Biochemist: How does a binder cover a greasy helical patch while accommodating the charged groups around it? That is the problem on the FAD-binding PCMH-type domain of the carbon monoxide dehydrogenase medium chain from Afipia carboxidovorans.

The target is: MIPGSFDYHRPKSIADAVALLTKLGEDARPLAGGHSLIPIMKTRLATPEHLVDLRDIGDLVGIREEGTDVVIGAMTTQHALIGSDFLAAKLPIIRETSLLIADPQIRYMGTIGGNAANGDPGNDMPALMQCLGAAYELTGPEGARIVAARDYYQGAYFTAIEPGELLTAIRIPVPPT

The starting 69-residue minibinder is: RKYGEGSYIFMFVKPKKVGGEDFYLALVAIFDSNDNYKAAYVVKVEDEERLKKILELSDKPDELDELLN

Folding the sequences together gives this model.
């Protein structure tokens, strides 16, 4: 195998990432938690000519509250989800599920967006997000849109994402107690 | 009755193997008639009898909550 047949990009903003994905089209694939997940993803087809690594985009990381919603940036690691006292108070099921199912090495390096985005039926975040009534923020060349997690998954590895779009955040409604 | 009329359950049940241990992962959420999230459970289920009981209560929010709480 000859490594280096891929061009590797590390954009520093969502806008730059979307511009790259739009410009490069079908030849580019976004990475969330990148190289540490490659051996686990057994059903990957096509070797893209461009990899767009999202690790330097700070706006994709973090856990916050907006109104009654919990908003989790797509590049937030599963390790950070487990460590969040805010999430443990608001949505304890996230910590509990993550602790039950994640290999510790994968927990440390995986992101919630990487787990949710590609429609892998073996991943557990898709099921959890659908269970919780979550929605996904998708940002593309024509702006942002919201898609319910229950509408996003349309078959194994088949999702509602459109060309040039990037899953940027997960939104979970949690009414006050 | 803890939950009002029109309350419903959204549930996923999946087989898992983690660290050589086999179990079912049950993800359960309860919503009111306005689609507001009210409660959720993650349950590690190793006993087939317990799994059957959870599944039998999949349309009974109060009874399932009682079982899982």
């Amino acid at each position: 195998m000859i490594p280096g047949s891929f061009d590797y990009h590390r954009p520093k903003s969502i806008a730059d990432a979307v511009a790259l994905l739009t410009k490069l089209g079908e030849d580019a694939r976004p990475l969330a938690g990148g190289h540490s997940l490659i051996p686990i993803m057994k059903t990957r087809l096509a070797t893209p000519e461009h990899l767009v690594d999202l690790r330097d985009i700070g706006d994709l990381v973090g856990i916050r509250e907006e109104g009654t919603d919990v908003v989790i940036g797509a590049m937030t690691t599963q390790h950070a989800l487990i460590g969040s006292d805010f999430l443990a108070a608001k949505l304890p099921i996230i910590r509990e599920t993550s602790l039950l199912i994640a290999d510790p090495q994968i927990r440390y390096m995986g992101t919630i967006g990487g787990n949710a985005a590609n429609g892998d039926p073996g991943n557990d975040m898709p099921a959890l997000m659908q269970c919780l009534g979550a929605a996904y923020e998708l940002t593309g060349p024509e702006g942002a849109r919201i898609v319910a997690a229950r509408d996003y998954y349309q078959g194994a590895y088949f999702t509602a994402i459109e060309p040039g779009e990037l899953l940027t955040a997960i939104r979970i409604p949690v009414p006050p107690t | 009755r803890k939950y009002g009329e029109g309350s419903y359950i959204f549930m996923f049940v999946k087989p898992k193997k983690v660290g050589g241990e086999d179990f079912y992962l049950a993800l359960v959420a309860i919503f009111d008639s306005n689609d507001n999230y009210k409660a959720a459970y993650v349950v590690k289920v190793e006993d087939e009898e317990r799994l059957k009981k959870i599944l039998e209560l999949s349309d009974k929010p109060d009874e399932l909550d009682e079982l899982l709480n």

Structural biologist: The structures and outcomes we discuss are computed predictions, plausible but unverified by measurement.

Biochemist: Binder strand residue Leu27 touches target Ala127 and Leu128, while binder Val42, one strand over, meets target Ile93, Glu96, Thr97 and Leu100. How do p.Leu27Tyr and p.Val42Tyr together affect the favourability of binding?

Structural biologist: It is predicted to fall sharply, and no reliable pose emerges. Perhaps one or both rings are too bulky against these helices.

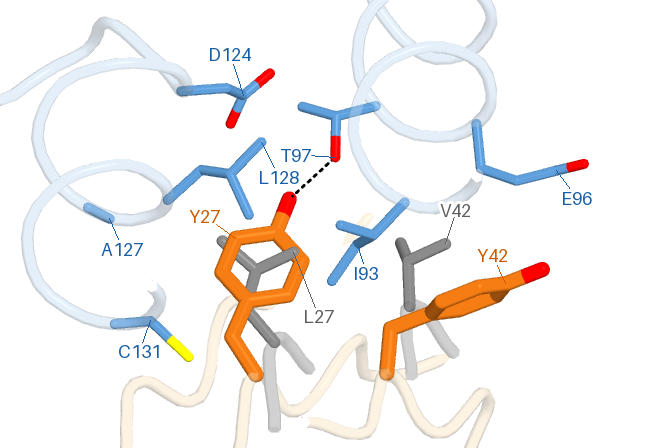
Substitutions p.Leu27Tyr and p.Val42Tyr near target Ile93 and Leu128, with old side chains gray, new ones orange and target residues blue. These views use one predicted model apiece and draw its polar contacts as dashes; the description keeps to bonds found in a majority of the models.

Biochemist: Binder strand residue Ala29 rests against target Cys131. Does p.Ala29Gly undermine what the starting design does well?

Structural biologist: No, predicted binding improves greatly, making this the best design so far. Glycine only grazes that cysteine, while binder Tyr8 and Phe31 reach target Arg150. Removing the methyl probably lets the sheet settle better.

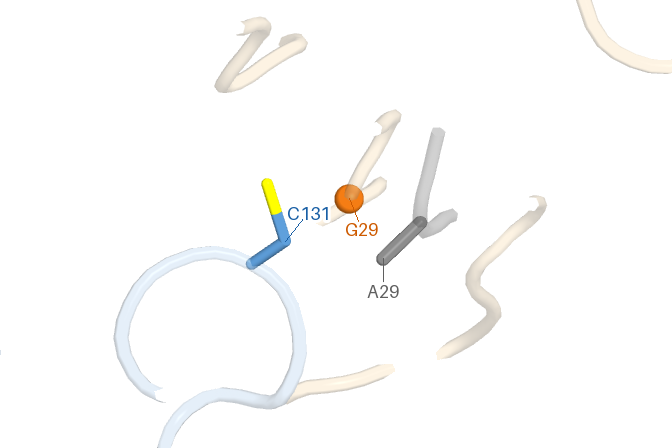
Substitution p.Ala29Gly beside target Cys131.

Biochemist: Binder loop residue Tyr37 contacts target Leu132, Pro173 and Pro175; binder strand residue Ala40 brushes target Ile93, Cys131 and Leu132. Should p.Tyr37Pro with p.Ala40Pro boost binding?

Structural biologist: Yes, a slight boost is predicted, and both carry forward. Binder Pro37 meets target Leu132 and Pro173, and binder Pro40 nestles against target Ile93 and Leu132. Compact nonpolar rings may suit this patch, though either could be responsible.

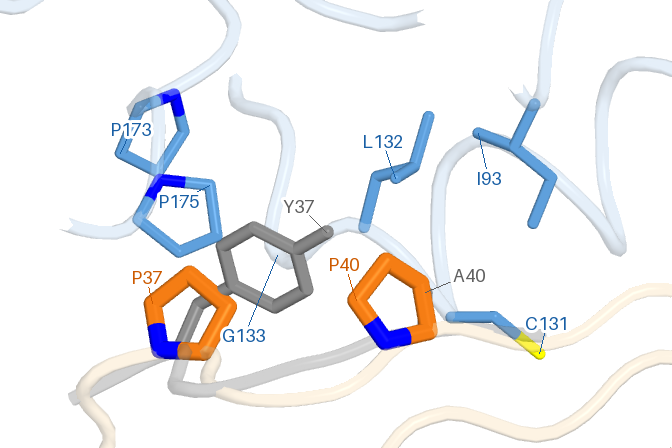
Substitutions p.Tyr37Pro and p.Ala40Pro near target Ile93, Leu132 and Pro173.

Biochemist: On the binder's strands, Asp22 has no lasting contact and Tyr41 skims target Ile93. Does p.Asp22Pro with p.Tyr41Lys tend to improve or spoil binding?

Structural biologist: It is expected to spoil it badly. Neither residue gains contacts, but the pose shifts and binder Phe12 leaves target Ala127 and Gln130. Proline might distort its strand, though the lysine may also matter.

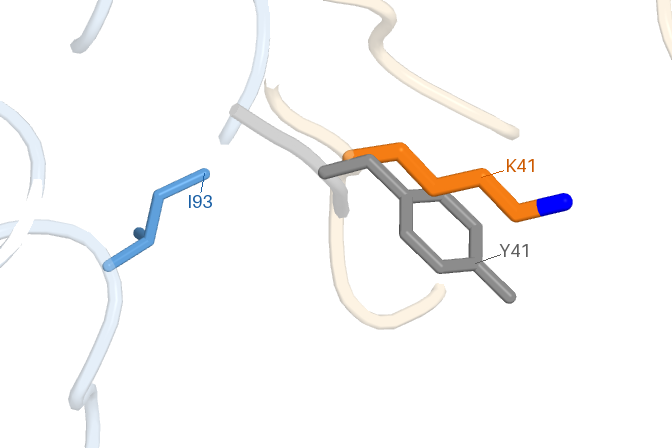
Substitution p.Tyr41Lys beside target Ile93.

Biochemist: Binder Pro37 touches target Leu132 and Pro173. Would the p.Pro37Trp mutant hurt the grip?

Structural biologist: Yes, modelled binding weakens greatly. Yet tryptophan also reaches target Leu91, Val174 and Pro175 and hydrogen-bonds to the target's backbone, so its contacts don't explain the decline.

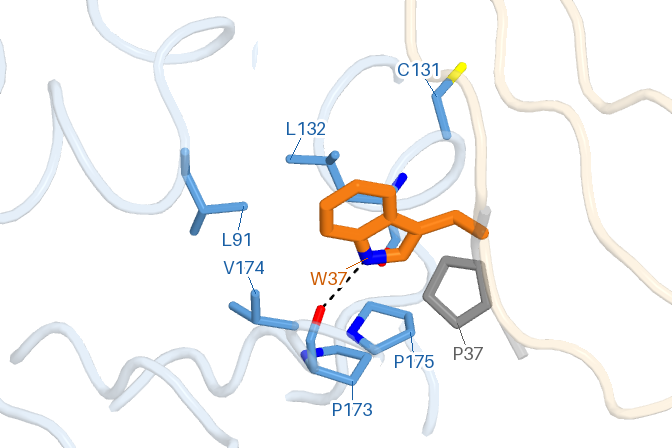
Substitution p.Pro37Trp near target Leu91, Leu132 and Pro173.

Biochemist: Binder strand residue Lys38 grazes target Pro175. Should p.Lys38Leu leave binding intact, or change it?

Structural biologist: The predicted change is for the better, and we keep it. Leucine only brushes target Pro175 and Pro176, but these nonpolar rings may prefer an uncharged neighbour.

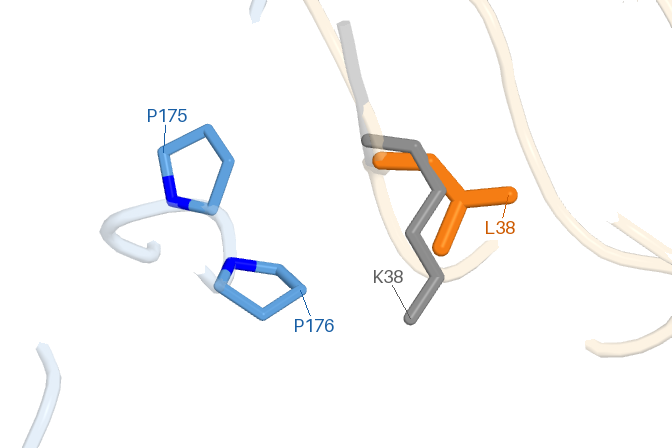
Substitution p.Lys38Leu beside target Pro175 and Pro176.

Biochemist: Binder strand residue Phe31 covers target Cys131, Leu132, Gly133 and Arg150; binder Pro37 meets target Pro173. How does binding favourability respond to p.Phe31Trp with p.Pro37Trp?

Structural biologist: It drops steeply in the prediction. Binder Trp31 loses target Cys131 and Leu132, while binder Trp37 again spreads widely. The latter fares badly alone, so it may account for the drop.

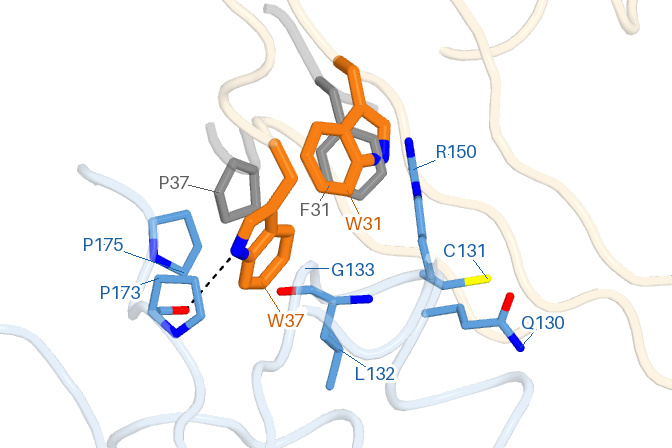
Substitutions p.Phe31Trp and p.Pro37Trp near target Leu132, Arg150 and Pro173.

Biochemist: Binder strand residue Lys14 forms a salt bridge with target Asp124. Does p.Lys14Arg undermine the best design so far?

Structural biologist: No, predicted binding keeps pace, so lysine stays. Arginine retains the bridge and adds hydrogen bonds to the backbone of target Pro121 and Asn123, which may merely replace bonds to water.

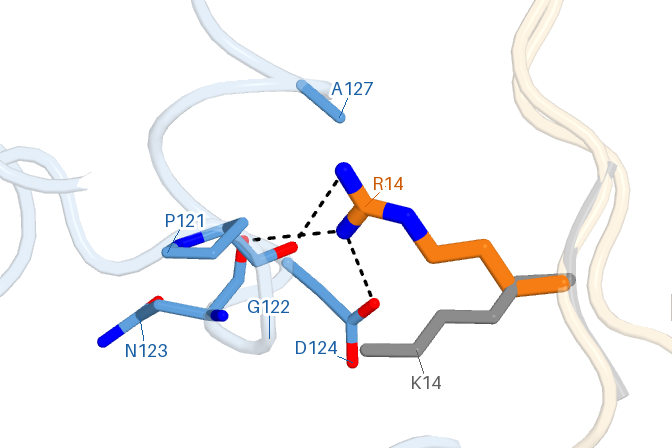
Substitution p.Lys14Arg near target Pro121, Asn123 and Asp124.

Biochemist: Binder strand residue Phe10 lies against target Gln130 and Arg150, and binder Pro37 against target Pro173. Should I expect a boost from p.Phe10Leu with p.Pro37Asn?

Structural biologist: No, expect little change; neither is kept. Binder Leu10 contacts target Gln130 and Cys131, and binder Asn37 hydrogen-bonds to that cysteine's backbone. Target Arg150 trades binder Tyr8 and Phe31 for binder Asp35, so gains and losses may cancel.

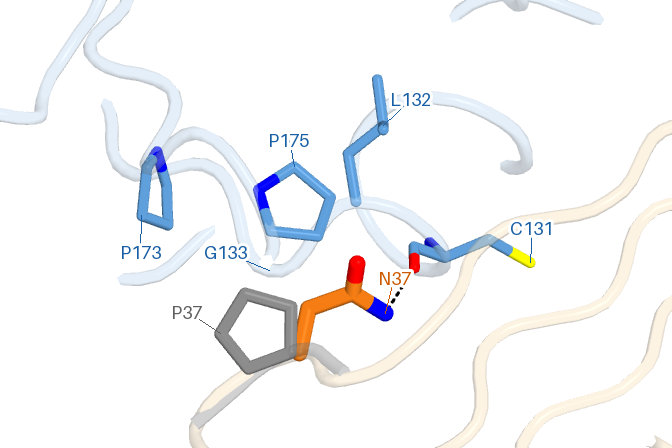
Substitution p.Pro37Asn near target Cys131 and Leu132.

Biochemist: With binder Phe10 still on target Gln130 and Arg150, and binder Lys14 on target Asp124, does p.Phe10Ile with p.Lys14Arg improve or spoil binding?

Structural biologist: It is predicted to improve it slightly, and both carry forward. Isoleucine skims target Gln130 and Cys131; arginine keeps the bridge and hydrogen-bonds to target Asn123's backbone. Since arginine alone is neutral, isoleucine or the combination probably helps.

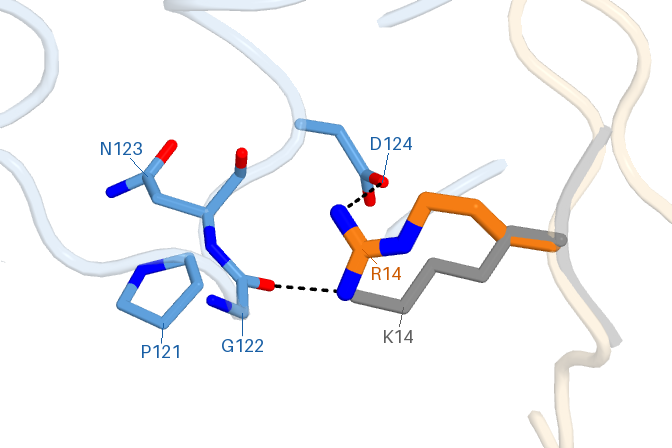
Substitution p.Lys14Arg near target Asn123 and Asp124.

Biochemist: Binder loop residue Asp59 has no stable target partner. Would p.Asp59Thr hurt the grip?

Structural biologist: No, modelled binding holds steady, and aspartate stays. Threonine finds no partner either, presumably being too distant.

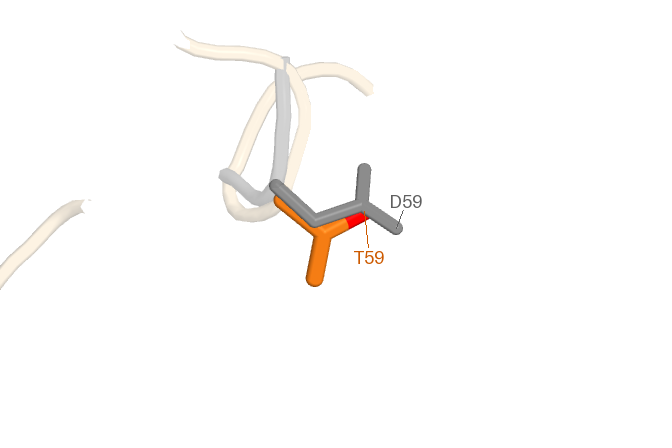
Substitution p.Asp59Thr, with no target residue near enough to draw.

Biochemist: Binder Gly29 just brushes target Cys131. Should p.Gly29Leu leave binding intact?

Structural biologist: No, expect a large change for the worse, with no dependable pose. Since glycine also beats alanine, there seems to be little room for a side chain.

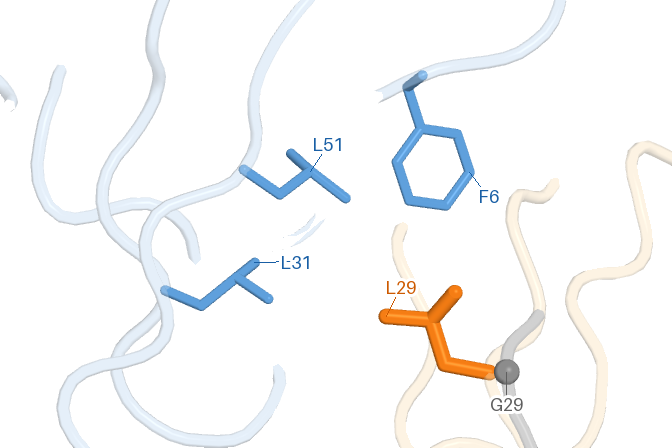
Substitution p.Gly29Leu, with the old binder overlaid on the new pose, near target Phe6, Leu31 and Leu51.

Biochemist: Binder strand residue Val18 touches target Ala102 and Asp103; binder Val42 meets target Ile93, Glu96 and Thr97. What do p.Val18Asn and p.Val42Asp together do to binding favourability?

Structural biologist: It is computed to plunge, leaving the pose uncertain. Both sacrifice nonpolar surface, and aspartate may repel target Glu96, but their effects can't be separated.

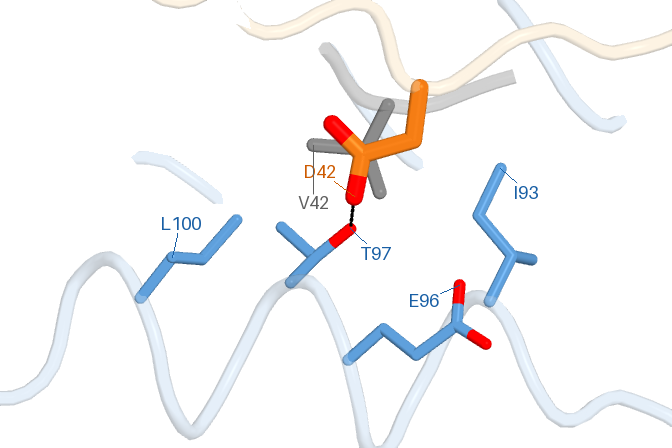
Substitution p.Val42Asp near target Ile93, Glu96 and Thr97.

Biochemist: Binder loop residue Asp35 leans on target Arg150, with binder Val18 still on target Ala102 and Asp103. Does p.Val18Ile with p.Asp35Pro undermine the best design so far?

Structural biologist: Yes, severely, by prediction. Without a trustworthy pose, contacts offer no explanation; loop strain from proline and crowding from isoleucine are both conceivable.

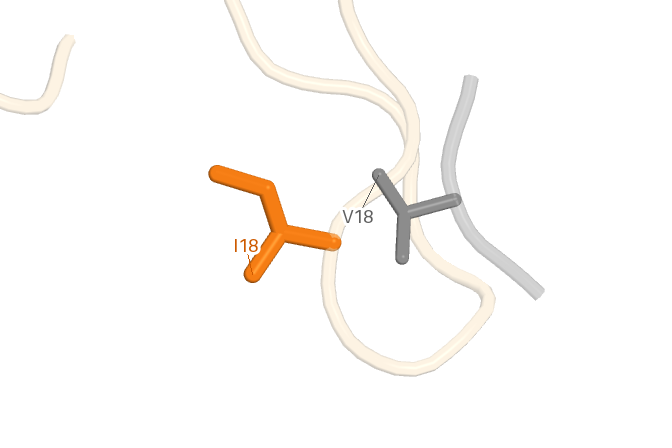
Substitution p.Val18Ile, with the old binder overlaid on the new pose and no target residue near enough to draw.

Biochemist: Binder Val18 has those same partners, and binder Leu27 sits on target Ala127 and Leu128. Should p.Val18Tyr with p.Leu27Ile boost binding?

Structural biologist: No, expect a decline. Tyrosine adds target Pro104 and a hydrogen bond to target Arg107, and isoleucine adds target Cys131. However, binder Pro40 loses target Pro175 and binder Lys44 loses target Leu100, perhaps outweighing the gains.

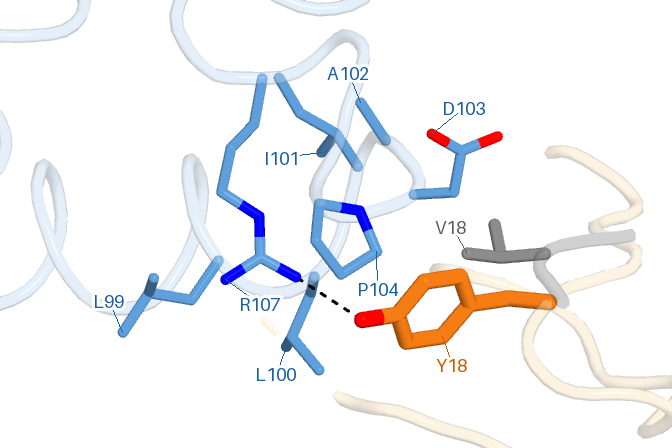
Substitution p.Val18Tyr near target Asp103, Pro104 and Arg107.

Biochemist: Binder Arg14 engages target Asn123 and Asp124, and the backbone of binder loop residue Gly19 hydrogen-bonds to target Asp103. Does p.Arg14Tyr with p.Gly19Arg improve or spoil binding?

Structural biologist: It is predicted to do neither, and isn't kept. Tyrosine replaces the salt bridge with a hydrogen bond to target Asp124, while the new arginine lies against target Asp103 and Pro104, possibly compensating.

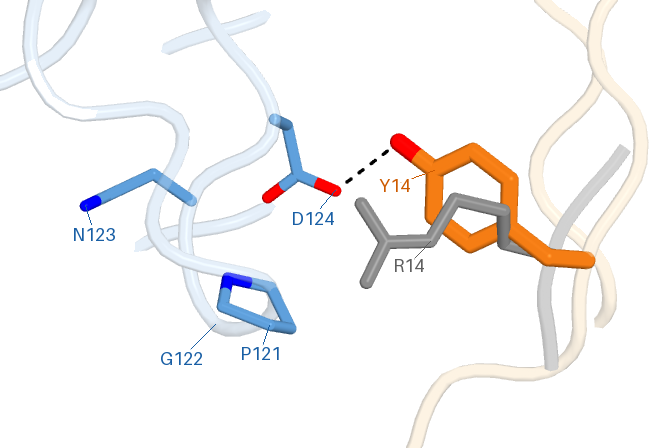
Substitution p.Arg14Tyr near target Asn123 and Asp124.

Biochemist: Binder Phe31 now covers target Cys131, Leu132 and Gly133. Would the p.Phe31Thr mutant hurt the grip?

Structural biologist: Yes, predicted binding weakens. Threonine hydrogen-bonds to target Arg150, which apparently cannot repay the lost aromatic packing.

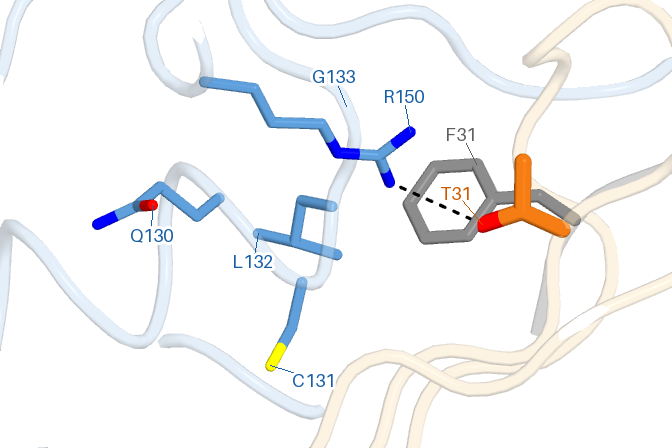
Substitution p.Phe31Thr near target Cys131, Leu132 and Arg150.

Biochemist: Which design is best overall?

Structural biologist: The mutant carrying p.Phe10Ile, p.Lys14Arg, p.Ala29Gly, p.Tyr37Pro, p.Lys38Leu and p.Ala40Pro, predicted to bind far better than the start: RKYGEGSYIIMFVRPKKVGGEDFYLALVGIFDSNDNPLAPYVVKVEDEERLKKILELSDKPDELDELLN

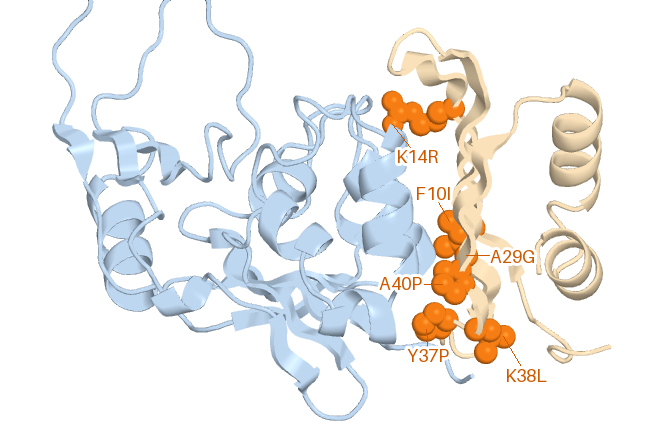
The final complex, with the target pale blue, the binder pale orange and side chains that differ from the start as orange spheres.

Biochemist: So what does this target want?

Structural biologist: The predictions favour a close-fitting nonpolar sheet, with binder Phe12, Leu25, Leu27, Phe31, Pro40 and Val42 against the target's helices and, most clearly, glycine at binder position 29 opposite target Cys131. Around that core, they favour a salt-bridging or hydrogen-bonding partner for target Asp124 at binder position 14, and leucine at 38 beside the target's prolines. They disfavour bulk at binder position 29, tryptophan at 37 and threonine at 31. Replacing binder Val18, Leu27 or Val42 also looks risky, although that evidence comes only from paired substitutions.